# Shaping a nanobody against a bacterial DUF427 protein

The target is a DUF427 domain-containing protein from bacteria.

Target sequence: MSMRPPAQPPGPGQESVWDYPRPPRLEPFDGTITVELGGTVIASTDRGWRVLETSHPPTYYLPREAFAPGALRDAPGSSWCEWKGQARYYDLVTEARTAPQAAWTYPAPTRGFESIAGAIAVMAGQVDRCTVNGETVEPQPGGFYGGWITSWIVGPFKGVPGSMGW

Starting nanobody sequence: QVQLVESGGGLVQAGGSLRLSCAASRSGVRLNIMGWYRQAPGKQRELVADIMIDGTTFYADSVKGRFTIARDNAKNTAYLQMNSLKPEDTAVYYCNALRPGPDGGELWGQGTQVTVSS

In silico complex, binder last:
Amino acid sequence: MSMRPPAQPPGPGQESVWDYPRPPRLEPFDGTITVELGGTVIASTDRGWRVLETSHPPTYYLPREAFAPGALRDAPGSSWCEWKGQARYYDLVTEARTAPQAAWTYPAPTRGFESIAGAIAVMAGQVDRCTVNGETVEPQPGGFYGGWITSWIVGPFKGVPGSMGW
Amino acid sequence: QVQLVESGGGLVQAGGSLRLSCAASRSGVRLNIMGWYRQAPGKQRELVADIMIDGTTFYADSVKGRFTIARDNAKNTAYLQMNSLKPEDTAVYYCNALRPGPDGGELWGQGTQVTVSS
């Protein structure tokens, strides 16, 4: 309650992350998403999904087929999300660069998230560049969650100093 | 499976000091933000301090100048040095950490009691 910062109302065409729900909501996204690593585009799609959660920029999920062959390599480890289930990690791989554990998937997501089964999300701060509708994404601060900041998404965003309670 | 383990709580007289520690149970885990909350009986849990992986800190106004947070990234450990303790600092102190990942990345310790006698 007292840990919630004052949120400014969004302007026309903008979304406030403080209007997003908790628990999170999954929705389809009909825009263009790209991921670049090692000087190449390793993923491109014109449709995917967004996960929306209070205080977080949207996390984008891309269909697995959007990734270039060989770009996804199984990585060790797993984690548990109380809302989405067990996640598995991938390294993102190109000839020039490997980004360890830079991507993840939910192979068997919980009720409400079935549409993203096998879809891939990427930590924007661990790759060269991510875009949404041609706009370069800024990674969510703090490096802990996979939110992608674009010009129509307004914060403040969880991940800055003092934001742990948000 | 990663757990946070707190230590260093106890009973101390007003004006005294305590040092809390919070360590991750496994090596190789990256904890981007570590911090401390506290909860006194009948009150809501409040953020006391946090520290980013790069060392940037935040302190609640009620503890500024008295408490210092630090971290040792090699050991995945955060420390809260609590000086000039007051009876109103009496609470259960919970370690909290945010790690990268799809699970929202939030870890909590079990809590350690700090009691400041007048």

All structures and binding effects described here are computed rather than measured, and they may be mistaken.

## CDR2 and the target's C-terminal loop

The first design, T56->V + D103->E, is predicted to leave binding essentially unchanged. In the binder's CDR2, T56 only grazes target P161, whereas valine rests against the proline ring. In CDR3, glutamate at 103 lies against target C81 just as aspartate does. Both mutations are modest, one preserving shape and the other charge. The starting nanobody remains the incumbent, the best design so far and the one to which new mutations are applied.

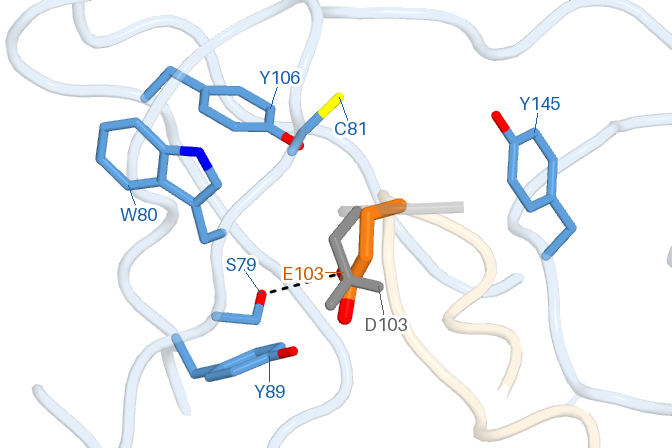
D103->E near target W80, C81 and Y106, with the old side chain in gray, the new one in orange and target residues in blue. In every panel, a dashed line is a polar contact in that particular model; the text goes by what most predictions agree on, which may be fewer bonds.

D50->G is predicted to impair binding. The CDR2 aspartate forms a hydrogen bond to the backbone of target G162 and leans on target M164. Glycine has no side chain for either task, which may be why the calculation finds no reliable placement for this binder.

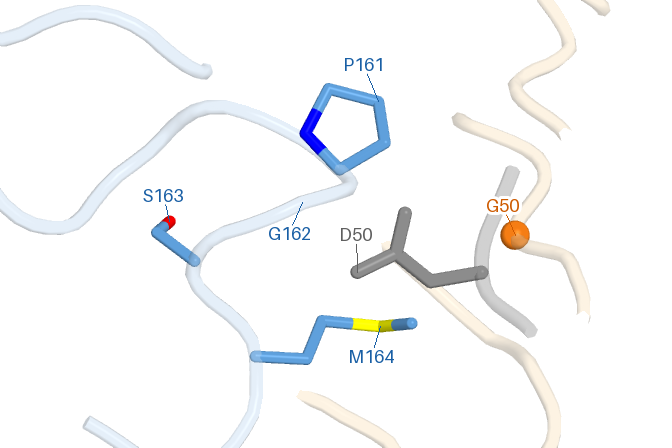
D50->G beside target P161, G162, S163 and M164.

A bulky residue at the same position, D50->F, is also disfavored by the calculation. Phenylalanine offers ample nonpolar surface, but it cannot replace the hydrogen bond to target G162, and the modelled complex is again uncertain. Together, the two designs suggest that this site calls for a compact polar group.

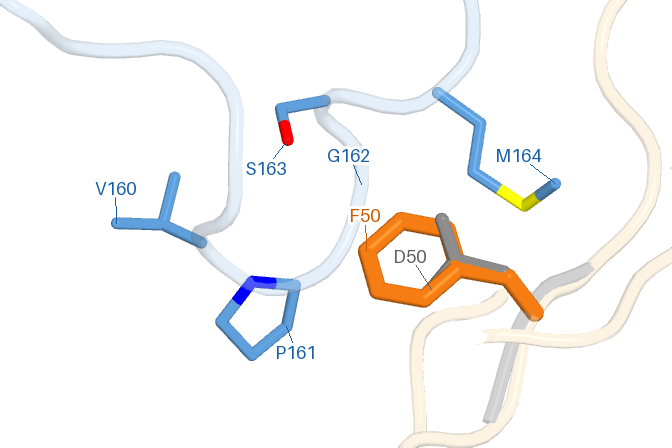
D50->F, laid onto the incumbent's pose, beside target residues V160 to M164.

## Around target F144 and M164

For A97->N + L98->Y, in CDR3, the predicted effect is negative. Binder A97 makes only glancing contact with target M164, but L98 nestles among target F144, K158 and M164. A larger, hydroxyl-bearing ring may fit that space poorly. The design has no dependable pose, however, and either mutation could be responsible.

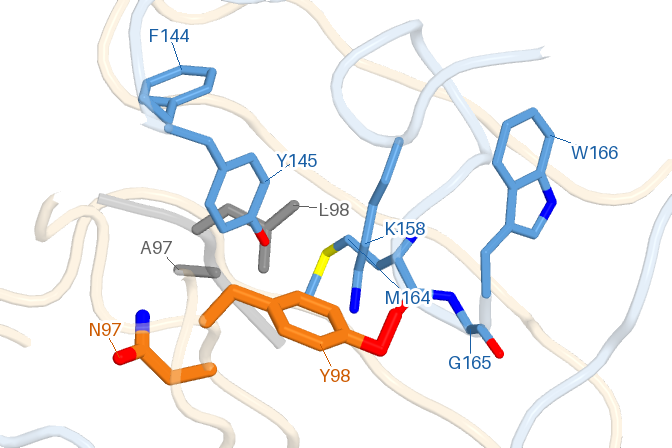
A97->N + L98->Y near target F144, Y145, K158 and M164.

G35->M + P100->F is predicted to diminish binding. Both original residues make marginal contacts: binder G35, in CDR1, with target M164, and binder P100, in CDR3, with target Y89, G143 and F144. Larger side chains can fill gaps at such positions, but they also change the backbone's freedom when they replace glycine or proline. No well-defined complex emerges to show which effect matters.

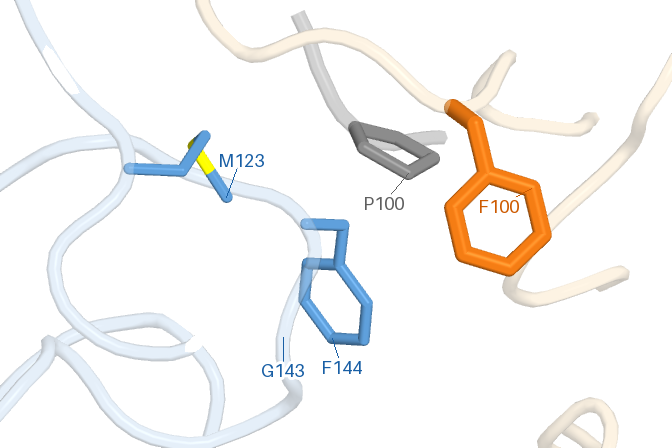
P100->F near target M123, G143 and F144.

The calculation disfavors R30->Y + D50->V. Binder R30, in CDR1, has no persistent partner on the target, while D50 supplies the hydrogen bond to target G162. The variant cannot be placed with confidence. The tyrosine may contribute, but the result agrees with the glycine and phenylalanine designs, since valine also lacks a side-chain hydrogen-bond acceptor.

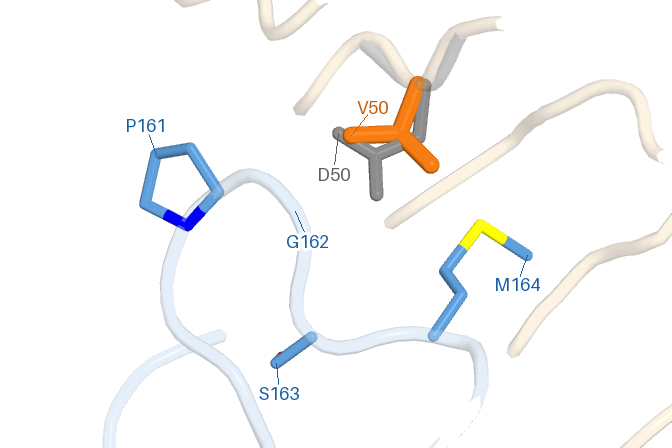
D50->V, superimposed on the incumbent's pose, beside target residues P161 to M164.

## The tip and base of CDR3

P102->E has a negative predicted effect. The binder's proline sits against target A87, Y89, W104 and Y106, a largely aromatic patch well suited to its nonpolar ring. Glutamate brings a charge that is costly to bury and a more flexible backbone. Either could explain the result, though the new pose is too uncertain to say.

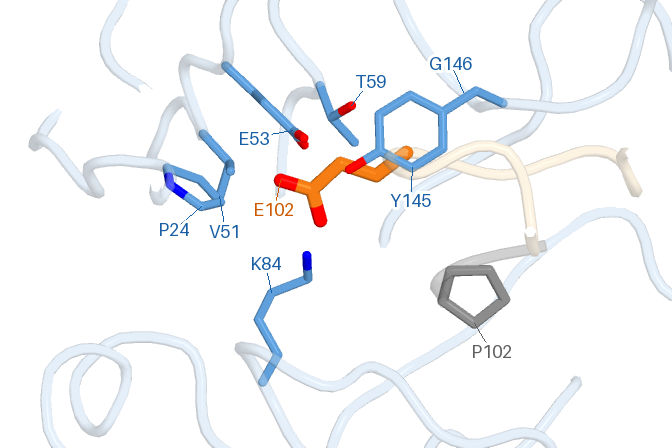
P102->E, laid onto the incumbent's pose, with target residues including E53, K84 and Y145.

A97->K is predicted to impair binding. A small alanine that just brushes target M164 gives way to a long, charged side chain, and the binder finds no settled orientation. So faint an original contact does not explain the loss. The starting nanobody is still the incumbent.

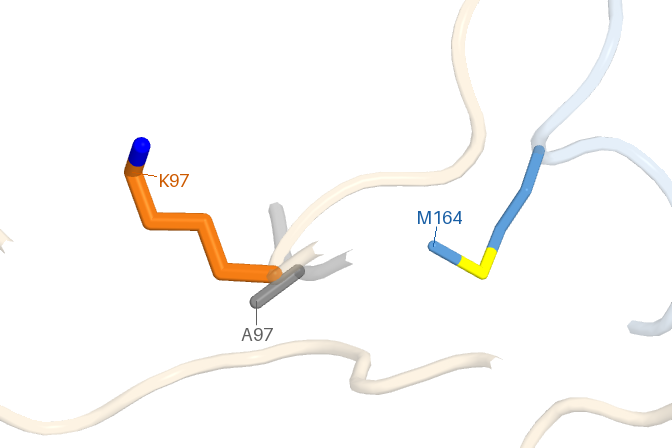
A97->K, overlaid on the incumbent's pose, with target M164.

N96->L is predicted to boost binding greatly. Both side chains touch target M164, but leucine replaces a polar amide with a hydrocarbon of similar size. Binder I33, Y37 and L98 already surround that methionine, so leucine plausibly completes a hydrophobic pocket and avoids the cost of stripping water from an amide.

Elsewhere, binder E106 takes over from Y37 in hydrogen bonding to the backbone of target G165. Binder P102 trades target Y106 for S79, and binder N32 loses contact with target F144. This design becomes the incumbent.

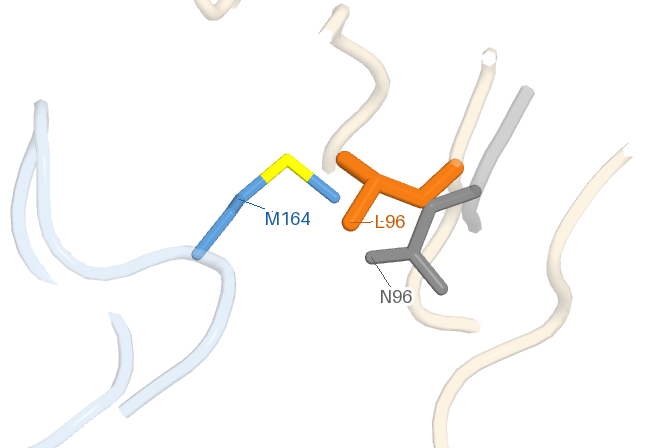
N96->L beside target M164.

## The pocket around target M164

With L96 in place, R30->E + I33->N is disfavored by the calculation. Binder position 30 has no stable contact before or after. I33, in CDR1, touches target G159 and M164, whereas asparagine retains only M164. Binder Y37 loses its packing and hydrogen bond with that methionine, and binder N32 loses its bond to target G142.

There are gains, including a salt bridge from binder D103 to target K84, but they do not compensate. A likely reading is that an amide beside M164 is as unwelcome at 33 as at 96, although the charge reversal at 30 may also matter.

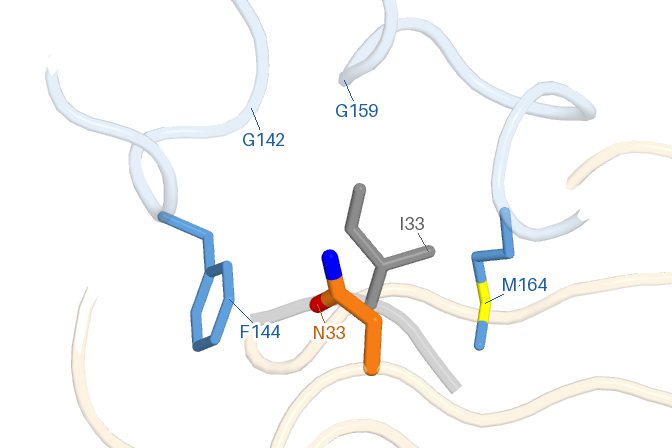
I33->N among target G142, F144, G159 and M164.

The predicted effect of M52->V + L96->M is strongly negative. In CDR2, M52 spans target V160 and P161, while the shorter valine reaches only P161. Methionine at 96 still meets target M164, but binder Y37 shifts its hydrogen bond from the backbone of M164 to that of G165. Lost reach at 52, a poorer fit of the flexible chain at 96, or both may be responsible. Keeping these positions hydrophobic is evidently not enough.

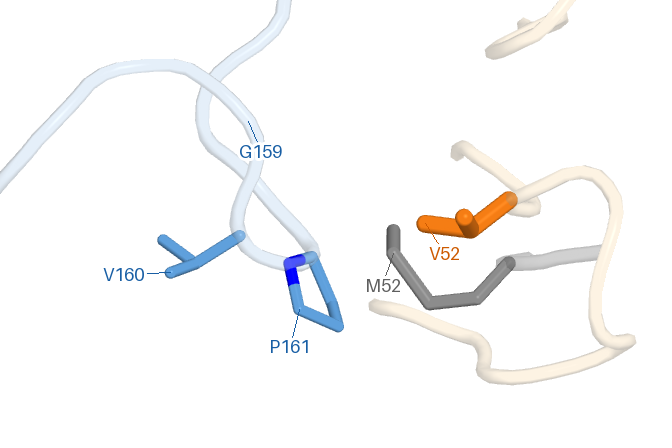
M52->V beside target G159, V160 and P161.

## CDR1 and CDR3 around target F144

P100->Y is predicted to improve binding. Where the binder's proline only skims target Y89, G143 and F144, tyrosine reaches target M123 and forms a hydrogen bond to the backbone of target Q101. Binder N32 regains target F144, while binder E106 gives up its bond to target G165.

A ring with a polar tip seems to suit this mixed surface. The earlier phenylalanine at 100 comes paired with G35->M, so it does not reveal whether the hydroxyl is essential. The incumbent now carries L96 and Y100.

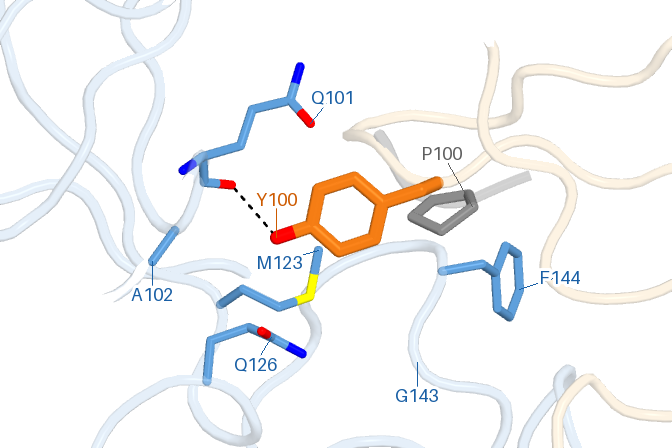
P100->Y near target Q101, M123, Q126 and F144.

L98->F is predicted to diminish binding sharply. Phenylalanine keeps leucine's contacts with target K158 and M164 but exchanges F144 for Y145. Binder L47 gains contact with target M164, yet binder P102 loses target Y89 and binder E106 loses a salt bridge to target K158. The broad, rigid ring appears to unsettle the rest of CDR3, and leucine is retained.

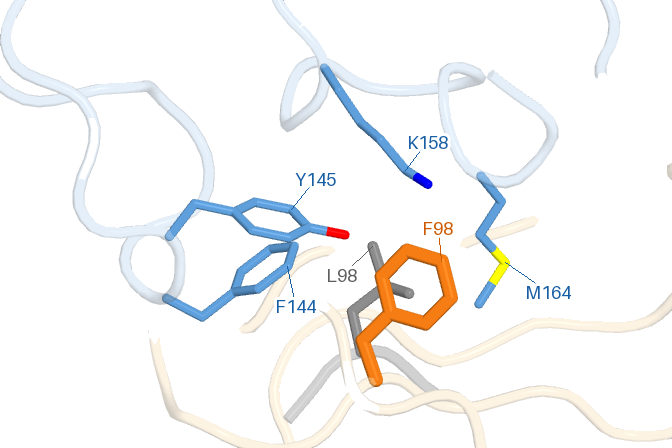
L98->F among target F144, Y145, K158 and M164.

The calculation strongly disfavors N32->Y + Y100->R. In the incumbent, N32 of CDR1 hydrogen bonds to the backbone of target G142 and G143, and Y100 engages target Q101 and M123. Glycines leave their backbone accessible, which makes a short amide a natural partner. With both binder residues replaced there is no trustworthy pose, and the cost cannot be divided between them.

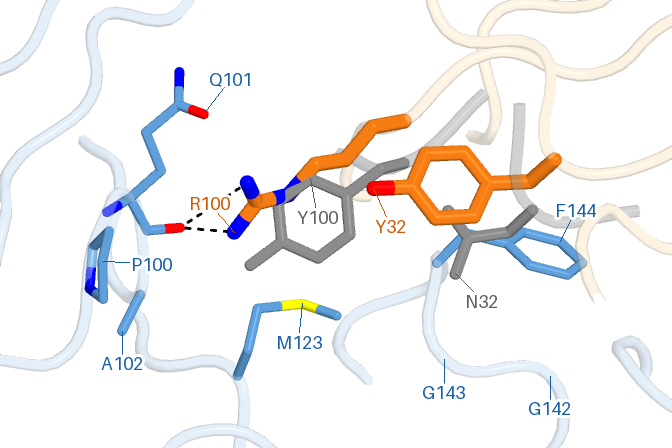
N32->Y + Y100->R near target Q101, M123, G142, G143 and F144.

I33->L + D103->R is predicted to impair binding severely. Arginine keeps the contact with target C81 and adds a salt bridge to target E82. Leucine at 33, however, holds only target M164, losing isoleucine's contacts with F144 and G159. Hydrogen bonds from binder N32 to target G143 and from binder Y100 to target Q101 also disappear. Isoleucine's branching may help seat CDR1, though neither mutation is tested alone. A new salt bridge is no guarantee of a better design.

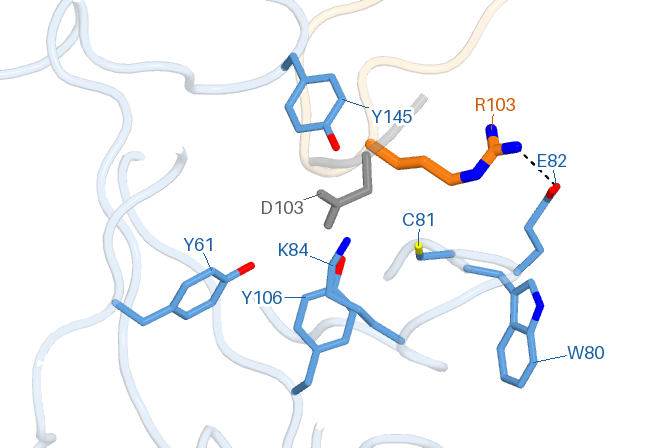
D103->R near target W80, C81, E82 and K84.

For N32->Y + Y100->D, the predicted effect is large and negative. Tyrosine at 32 covers target G142, G143 and F144 without making asparagine's hydrogen bonds. Aspartate at 100 loses target Q101 and M123 and scarcely reaches F144. The backbone hydrogen bond to F144 also passes from binder G101 to G104, suggesting that CDR3 has slipped. Both designs containing Y32 fare badly, but both also remove Y100, so the causes remain entangled.

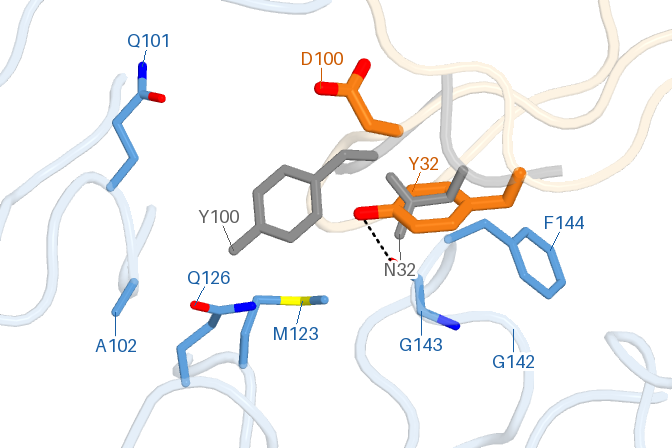
N32->Y + Y100->D with target Q101, M123, Q126 and residues G142 to F144.

T56->E + G101->Y is favored by the calculation. Glutamate at 56 touches target P161, as the incumbent's threonine does. Binder Y101 preserves glycine's backbone hydrogen bond with target F144 and adds a ring that lies against target Y89, W104, M123 and F144. Its side chain hydrogen bonds to target Q126 and the backbone of target Q101, and its own backbone bonds to target Y89.

Binder Y100 cedes M123 and the Q101 backbone to its new neighbor, while binder D50 gains a bond to the backbone of target M164. Filling the aromatic hollow is a plausible source of the gain, but a contribution from E56 cannot be separated out. Both mutations are kept.

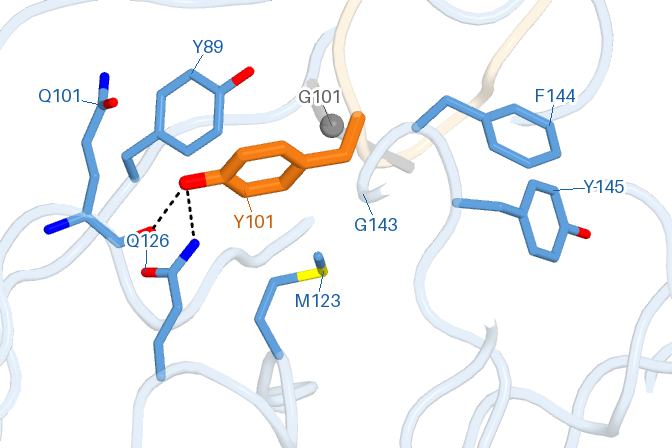
G101->Y among target Y89, Q101, M123, Q126 and F144.

## The interface as a whole

The best design overall is T56->E + N96->L + P100->Y + G101->Y. It is predicted to bind far better than the starting nanobody, and its interface is modelled with confidence.

Final sequence: QVQLVESGGGLVQAGGSLRLSCAASRSGVRLNIMGWYRQAPGKQRELVADIMIDGETFYADSVKGRFTIARDNAKNTAYLQMNSLKPEDTAVYYCLALRYYPDGGELWGQGTQVTVSS

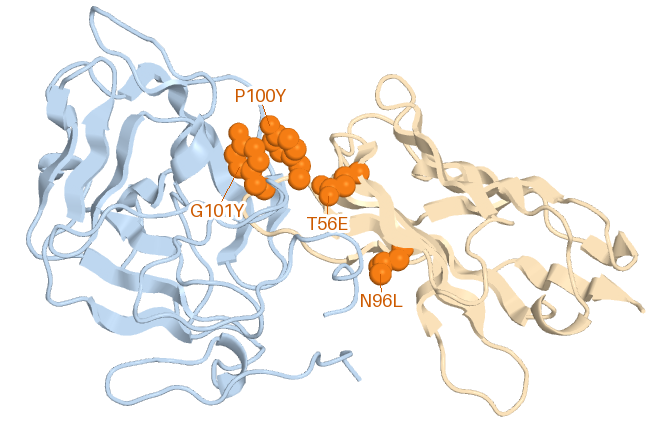
The final complex, with the target in pale blue, the binder in pale orange and the side chains that differ from the start as orange spheres.

The predictions favor a binder that encloses target M164 in a closely fitted, mostly nonpolar pocket, lined here by I33, Y37, L47, L96 and L98. The clearest evidence is for leucine over asparagine at 96 and leucine over phenylalanine at 98. Beside the pocket, the long M52 and aromatic F58 of the binder cover the target stretch from V160 to G162.

The target's glycine-rich loops appear to want short polar partners for their backbone. Binder D50 serves G162 to M164, and binder N32 serves G142 and G143, although only D50 is tested in isolation.

The surface around target Y89, W104, M123 and F144 suits rings in CDR3. Tyrosine at 100 is favored alone, tyrosine at 101 is favored together with E56, and proline at 102 is preferred to glutamate. Binder positions 56 and 103 seem to tolerate modest changes.

The predictions argue against removing the polar side chain at 50, putting an aromatic ring at 98, or introducing charge at 97 or 102. Paired mutations also counsel caution over replacing N32 or I33, shortening M52, or placing a charge at 100. New salt bridges at the edge do not rescue designs that lose contacts around target F144 and M164.